# A helical minibinder against aminoacyl-tRNA hydrolase

The target was aminoacyl-tRNA hydrolase from Bacteroidota, possibly a single domain of it.

Target sequence: MISLPLSSYQKTETWENLSILKELRFKASLSGGKGGQNVNKVNTKIELYWTPAESKLIEEEVKQVLLTKLASKLSQEGELRIVCEEDRSQLKNKEKAMEKFYKLITACFKVQKKRKATKPTKSSVTKRLEGKSKQKTIKANRRKPEL

Starting binder: QSFFERVLESFQEAENPFEMYLLLLDLAQHAEGESQETILEYLEEMRENAEEREEGNQELLELLEEMIEAAEEEGFDADDRTERVERILREMAQ

Here is the predicted structure of the unmutated complex.
Amino acid sequence: MISLPLSSYQKTETWENLSILKELRFKASLSGGKGGQNVNKVNTKIELYWTPAESKLIEEEVKQVLLTKLASKLSQEGELRIVCEEDRSQLKNKEKAMEKFYKLITACFKVQKKRKATKPTKSSVTKRLEGKSKQKTIKANRRKPEL
Amino acid sequence: QSFFERVLESFQEAENPFEMYLLLLDLAQHAEGESQETILEYLEEMRENAEEREEGNQELLELLEEMIEAAEEEGFDADDRTERVERILREMAQ
Repeated sequence: MISLPLSSYQKTETWENLSILKELRFKASLSGGKGGQNVNKVNTKIELYWTPAESKLIEEEVKQVLLTKLASKLSQEGELRIVCEEDRSQLKNKEKAMEKFYKLITACFKVQKKRKATKPTKSSVTKRLEGKSKQKTIKANRRKPEL
Repeated sequence: QSFFERVLESFQEAENPFEMYLLLLDLAQHAEGESQETILEYLEEMRENAEEREEGNQELLELLEEMIEAAEEEGFDADDRTERVERILREMAQ
């Protein structure tokens, strides 16, 4: 079995190719609606549930990242719950819940983009001498004179 | 993939009658402006799916037959069908 690199899990397609949706549970119900409710109309609510630690489609290393990054969103039993009641349509709410799910789990694997550091210093051998400015800054309207 | 195709797929995967009624509601709410042949096609596939389920709700099958009849007679009233399904759902939620 070939494992996927962790960085691949930042893409929704990776999760779709695993068929992760088959591990989700959906619960459909009528929502209470927000004020101004029309008594003759039905509002729907979709709840999406997933327990990453029990997944059979991802490896333990992937689970550990999820458990760490999602800790504040998991129940005591380790279950993720996503609610969508934004639409009257059950299907549209379900599709929105799936979008929220993918957005949440892919974000767990995104690497923080490093600034091109100037190690403040890197550039120039500036300390050199001197300690010149200790704040490495950007060129605010200045010519880049020296390296 | 059209909205109705997605509704049908979800209907075929639904695990209980409550979800099936909610998907019928989705179909009825979006039926305005659709051709009667299109509505009929999806209703017939939903009916066939519901018939194959051992846990199918007899009331659901009767509702599907009523909606199919309406579609065949060119009298499918999306608002009336929507209201009927909403009433059933409210009763189930009590």

Nothing was tested in the laboratory; all structures and effects on binding are computed predictions.

## Helix 2 and the ends of the binder

The first mutant, E19D+L23I, ranked far worse than the starting design. In the binder's helix 2, E19 had grazed target F26, A28 and Q90, while L23 rested against Q90. The mutant could not be placed reliably on the target. Aspartate and β-branched isoleucine both favor helices less than the residues they replaced, which may have contributed.

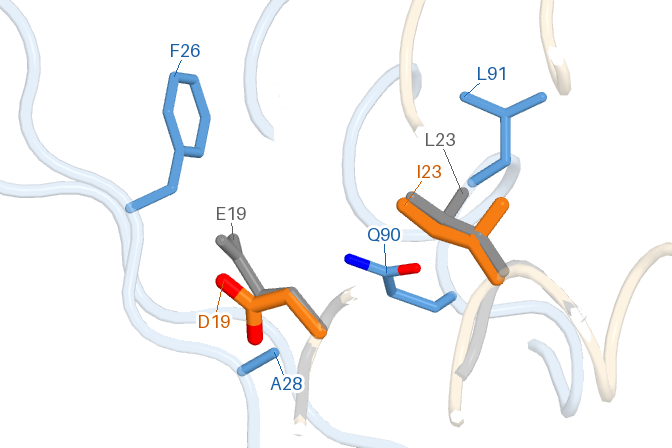
E19D+L23I laid onto the earlier pose, with old side chains in gray, new ones in orange and target F26, A28, Q90 and L91 in blue. In every panel, a dashed line is a polar contact in that particular model; the text goes by what most predictions agree on, which may be fewer bonds.

L23F+L25N ranked better and became the best design so far. Binder F23 kept leucine's contact with target Q90 and also reached L91, whereas N25 gave up most of leucine's contact with target V42. An aromatic ring covering an exposed leucine is a plausible source of the gain, although neither mutation was tried alone.

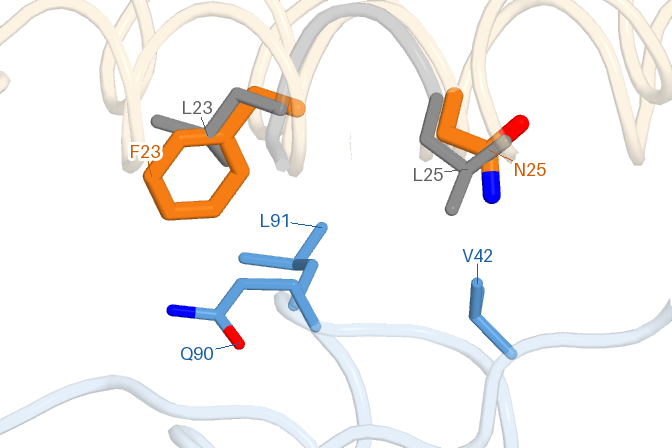
L23F+L25N with target V42, Q90 and L91.

R90M+A93I, in helix 5, ranked far worse. Binder R90 had lain against target N40 and hydrogen-bonded to its backbone, and A93 had touched target L30. No dependable binding mode emerged. Methionine cannot supply arginine's hydrogen bond, and isoleucine may have been too bulky beside L30.

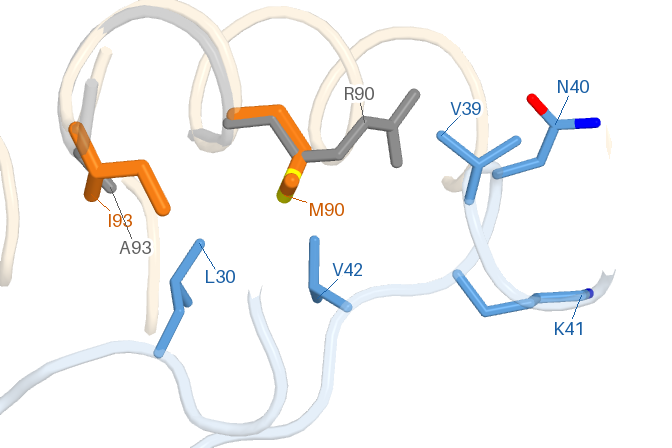
R90M+A93I laid onto the earlier pose, with target L30 and V39 to V42.

With F3H+F23Y the design ranked worse. Binder H3, in helix 1, still met target L91 and K92, and Y23 still met Q90 and L91, but binder D26 lost its packing against Q90. Both new rings were more polar than phenylalanine and perhaps made poorer partners for L91.

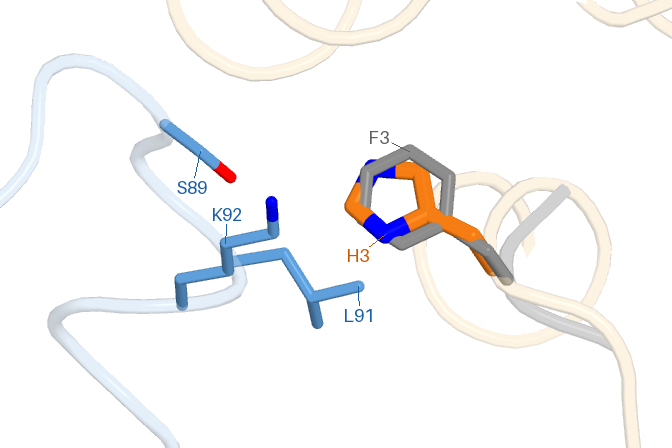
F3H with target S89, L91 and K92.

R6E+A93S ranked far worse. Binder R6 had leaned on target L91 and E95 and formed a salt bridge with the latter, while A93 adjoined target L30. The mutant's position was uncertain. Glutamate would be expected to repel E95, and serine would bring a hydroxyl to a nonpolar contact, so either could have been responsible.

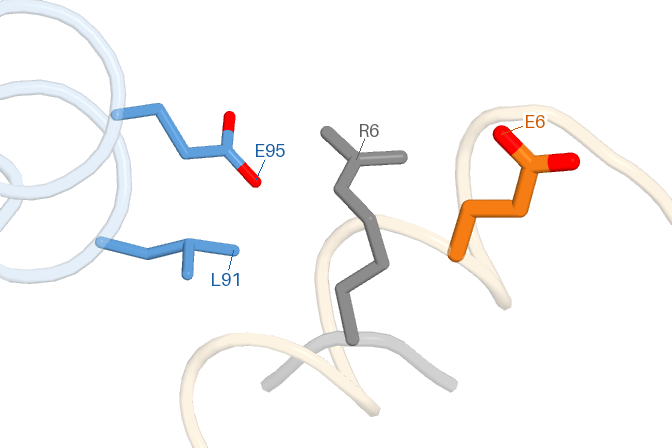
R6E laid onto the earlier pose, with target L91 and E95.

## Helix 5 and the target loop around K41

The single mutation E86A ranked better and was carried forward alongside L23F+L25N. Binder E86 had touched target K41 and V42; alanine touched only K41, and binder R90 gained a hydrogen bond to the K41 backbone. Although glutamate might seem a natural neighbor for lysine, it had formed no salt bridge with K41. A small, helix-favoring residue may have let the loop settle against helix 5.

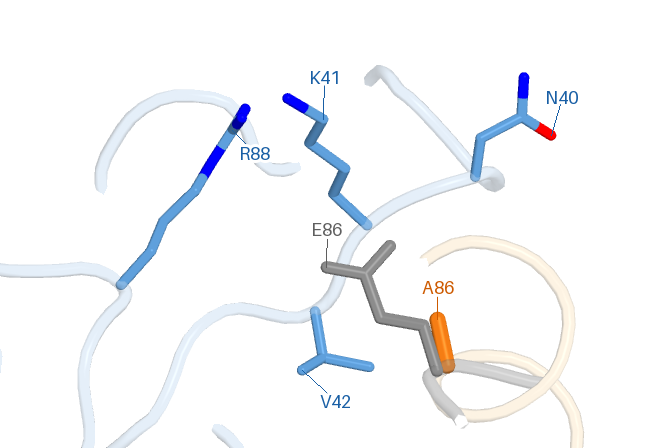
E86A with target N40, K41, V42 and R88.

S10T+A86T ranked far worse than this new best design. Binder T86 hydrogen-bonded to the backbone of target V39 and N40 and pressed against N40, K41 and V42. T10 brushed target K94 as well as L91, which serine had already skimmed. These added contacts did not explain the result. Binder V7 did lose its contact with L91, suggesting that helix 1 had shifted.

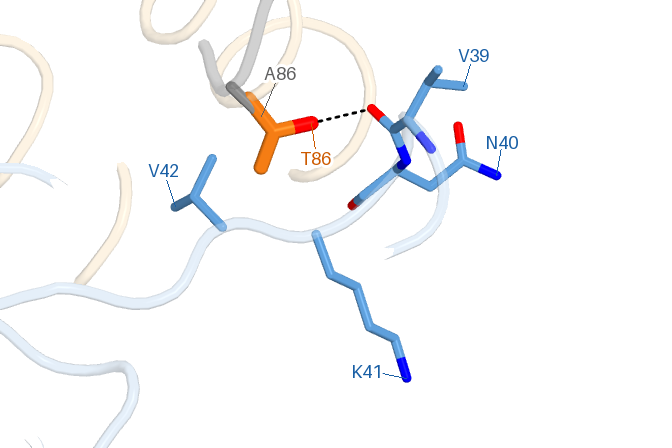
A86T with target V39, N40, K41 and V42.

## The face around target Q90 and L91

L22D+Q29L, both in helix 2, ranked far worse. Binder L22 had sat against target Q90, and Q29 had been at the fringe of target R88. No convincing complex was predicted. Aspartate may have put a charge where it was hard to hydrate, although the leucine at 29 could also have mattered.

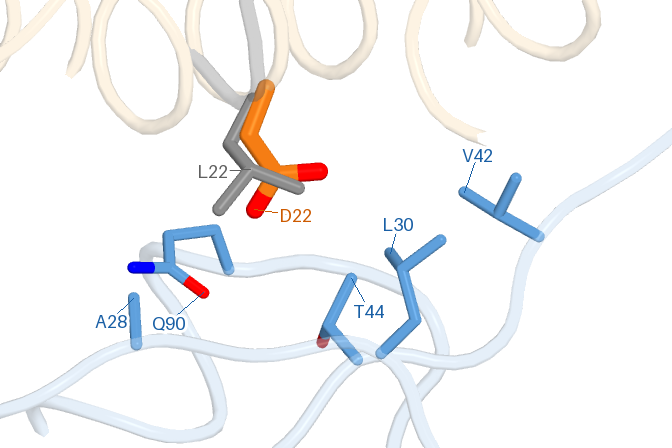
L22D laid onto the earlier pose, with target A28, L30, V42, T44 and Q90.

For F3Y+D26L the ranking was also far worse, and the docking was unreliable. Binder F3 had covered target L91 and K92. D26 had hydrogen-bonded to target S89 and to the backbone of Q90 and L91, the way a carboxylate caps the exposed amides at the start of a helix. Leucine cannot do this, making it the likelier cause, though the two mutations were not separated.

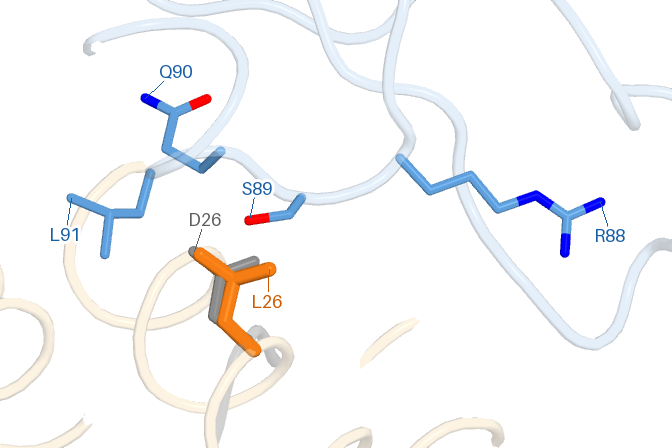
D26L laid onto the earlier pose, with target R88, S89, Q90 and L91.

L22Q+F23Y ranked far worse. Binder L22 and F23 had both adjoined target Q90, with F23 extending to L91, but the mutant had no well-defined placement. Adding polar groups to both may have spoiled a nonpolar patch. Y23 had now appeared in two poorer mutants, each time with another mutation.

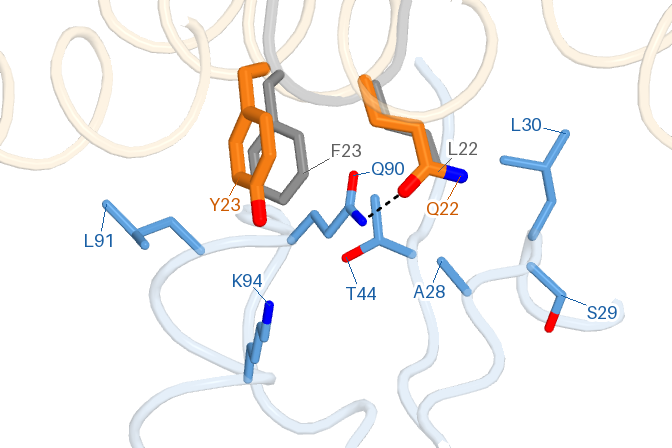
L22Q+F23Y with target A28, S29, L30, T44, Q90, L91 and K94.

S10Y alone made the design rank far worse. Binder S10, in helix 1, had only skimmed target L91, and with tyrosine there the binding mode became uncertain. The slight contact apparently did not mean there was room for a large ring.

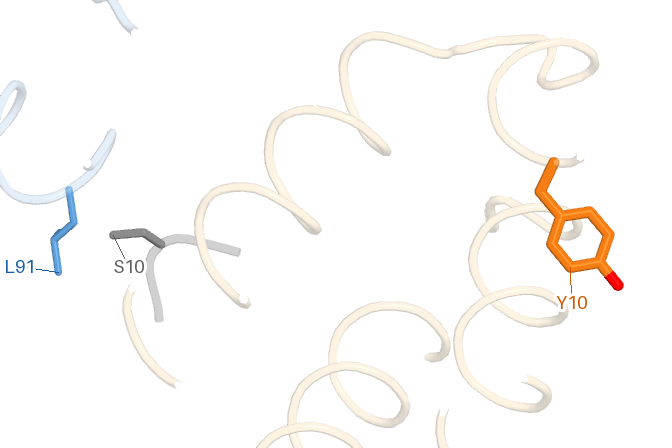
S10Y laid onto the earlier pose, with target L91.

## Contacts with target N40, V42 and K92

E83K+L89F, in helix 5, ranked far worse. Binder E83 had rested on target N40 and L89 on target V42; the mutant could not be docked with any certainty. Lysine brought positive charge toward an already basic region, and phenylalanine may have overfilled the space beside V42.

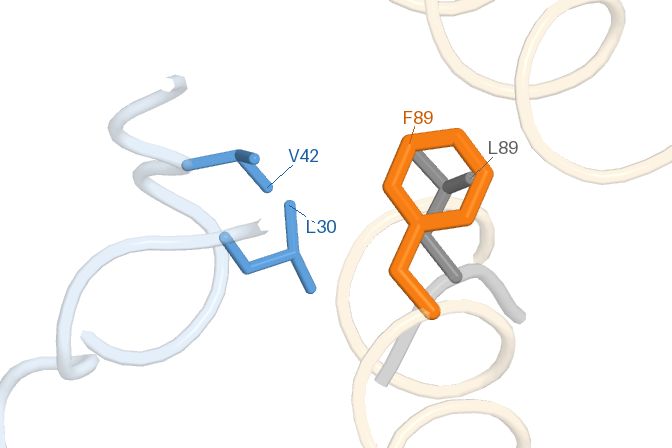
L89F with target L30 and V42.

The mutant H30A+E83G likewise ranked far worse, without a trustworthy placement. Alanine removed the side chain with which binder H30, in helix 2, had hydrogen-bonded to target K92. Glycine removed the one that met target N40 and may have loosened helix 5. Both mutants that replaced E83 fared poorly, but neither isolated its role.

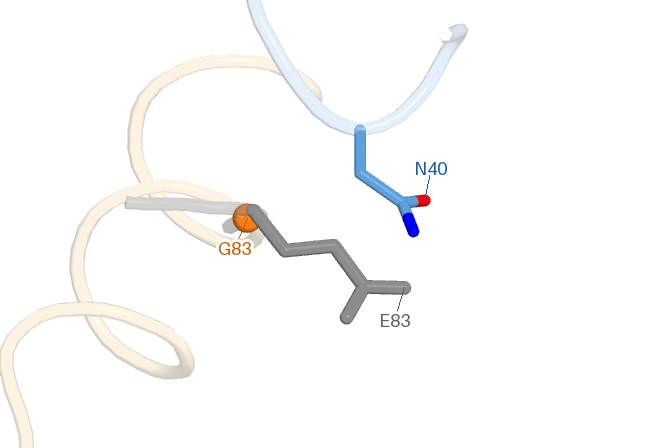
E83G laid onto the earlier pose, with target N40.

## Helix 2 beside the target's strands

L22G+V85I ranked better, and both mutations joined the best design so far. Binder G22 retained only a trace of leucine's contact with target Q90, and position 85, in helix 5, made no lasting target contact as either valine or isoleucine. Elsewhere, binder S10 gained a hydrogen bond and E13 a salt bridge to target K94, while the backbone of binder E19 hydrogen-bonded to Q90.

Glycine may have allowed a closer approach without introducing a polar side chain, as aspartate and glutamine had. I85 could also have helped by altering the binder's internal packing.

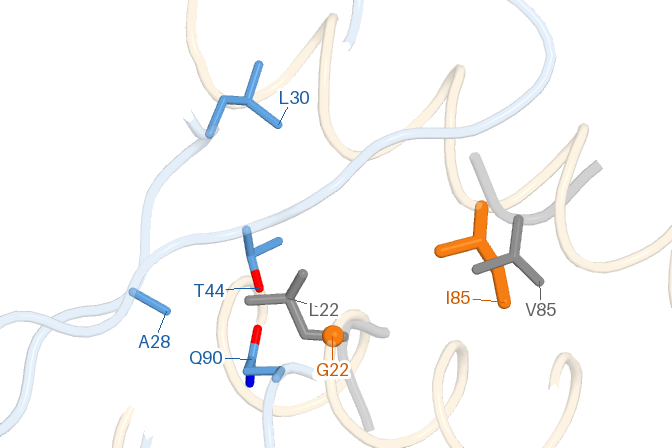
L22G+V85I with target A28, L30, T44 and Q90.

E19R+A86N ranked far worse and gave no credible complex. Binder E19 had bonded to target Q90 through its backbone, and A86 by now touched both target K41 and V42. Arginine would bring positive charge near target K94, while asparagine might crowd the loop, consistent with the earlier advantage of alanine over glutamate.

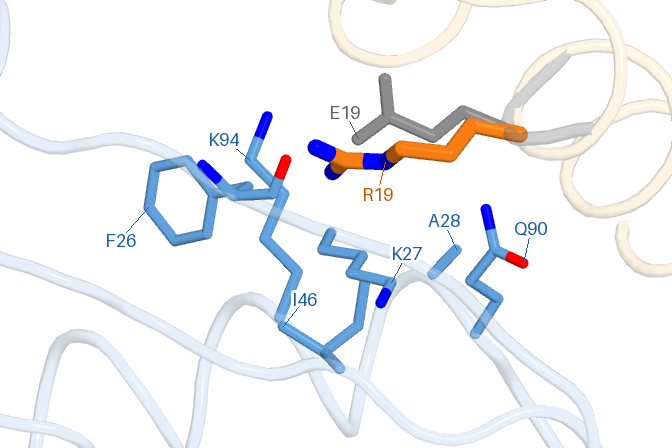
E19R laid onto the earlier pose, with target F26, K27, A28, I46, Q90 and K94.

With F18Y, a single added hydroxyl, the design ranked far worse. Binder F18 had nestled against target A28, S29, L30 and T44. Tyrosine kept A28 and S29 and hydrogen-bonded to the L30 backbone, but lost the packing against L30 and T44. Both bonds from binder S10 and E13 to target K94 disappeared, as did the contact of binder R90 with target V42. Accommodating the hydroxyl probably shifted the binder, costing more than one hydrogen bond could repay.

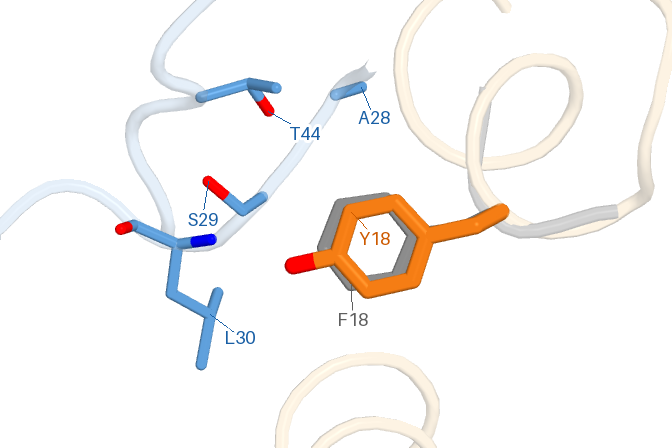
F18Y with target A28, S29, L30 and T44.

## The resulting interface

The best design overall carried L22G+L23F+L25N+V85I+E86A. It ranked far better than the starting design, and its interface was predicted with confidence.

Final binder: QSFFERVLESFQEAENPFEMYGFLNDLAQHAEGESQETILEYLEEMRENAEEREEGNQELLELLEEMIEAAEEEGFDADDRTERIARILREMAQ

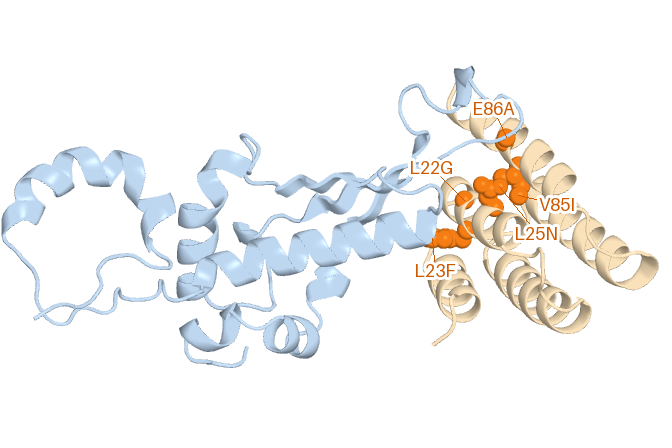
The final complex, with the target in pale blue, the binder in pale orange and the side chains that differ from the start as orange spheres.

## What this target wants

The predictions favor a nonpolar cover for target L91, supplied by binder F3, V7 and F23, and an unsubstituted phenylalanine at binder position 18 against target A28, S29, L30 and T44. Around these, the favored design placed matched polar partners: binder D26 at target S89 and the Q90 and L91 backbone, R6 opposite target E95, and S10 and E13 beside target K94. Along the target's V39 to V42 loop, it used binder E83, A86 and L89, with R90 bonding to the backbone and A93 meeting target L30 nearby.

Small side chains were favored at binder positions 10, 22 and 86. The clearest things to avoid are tyrosine at 10 or 18, each of which ranked far worse alone. Paired mutations also argue, less directly, against replacing D26 or R90 with nonpolar residues, reversing the charges at 6, 19 or 83, and adding polar groups at 3, 22 or 23. An extra hydrogen bond was no guarantee of better predicted binding, particularly when contacts elsewhere were lost.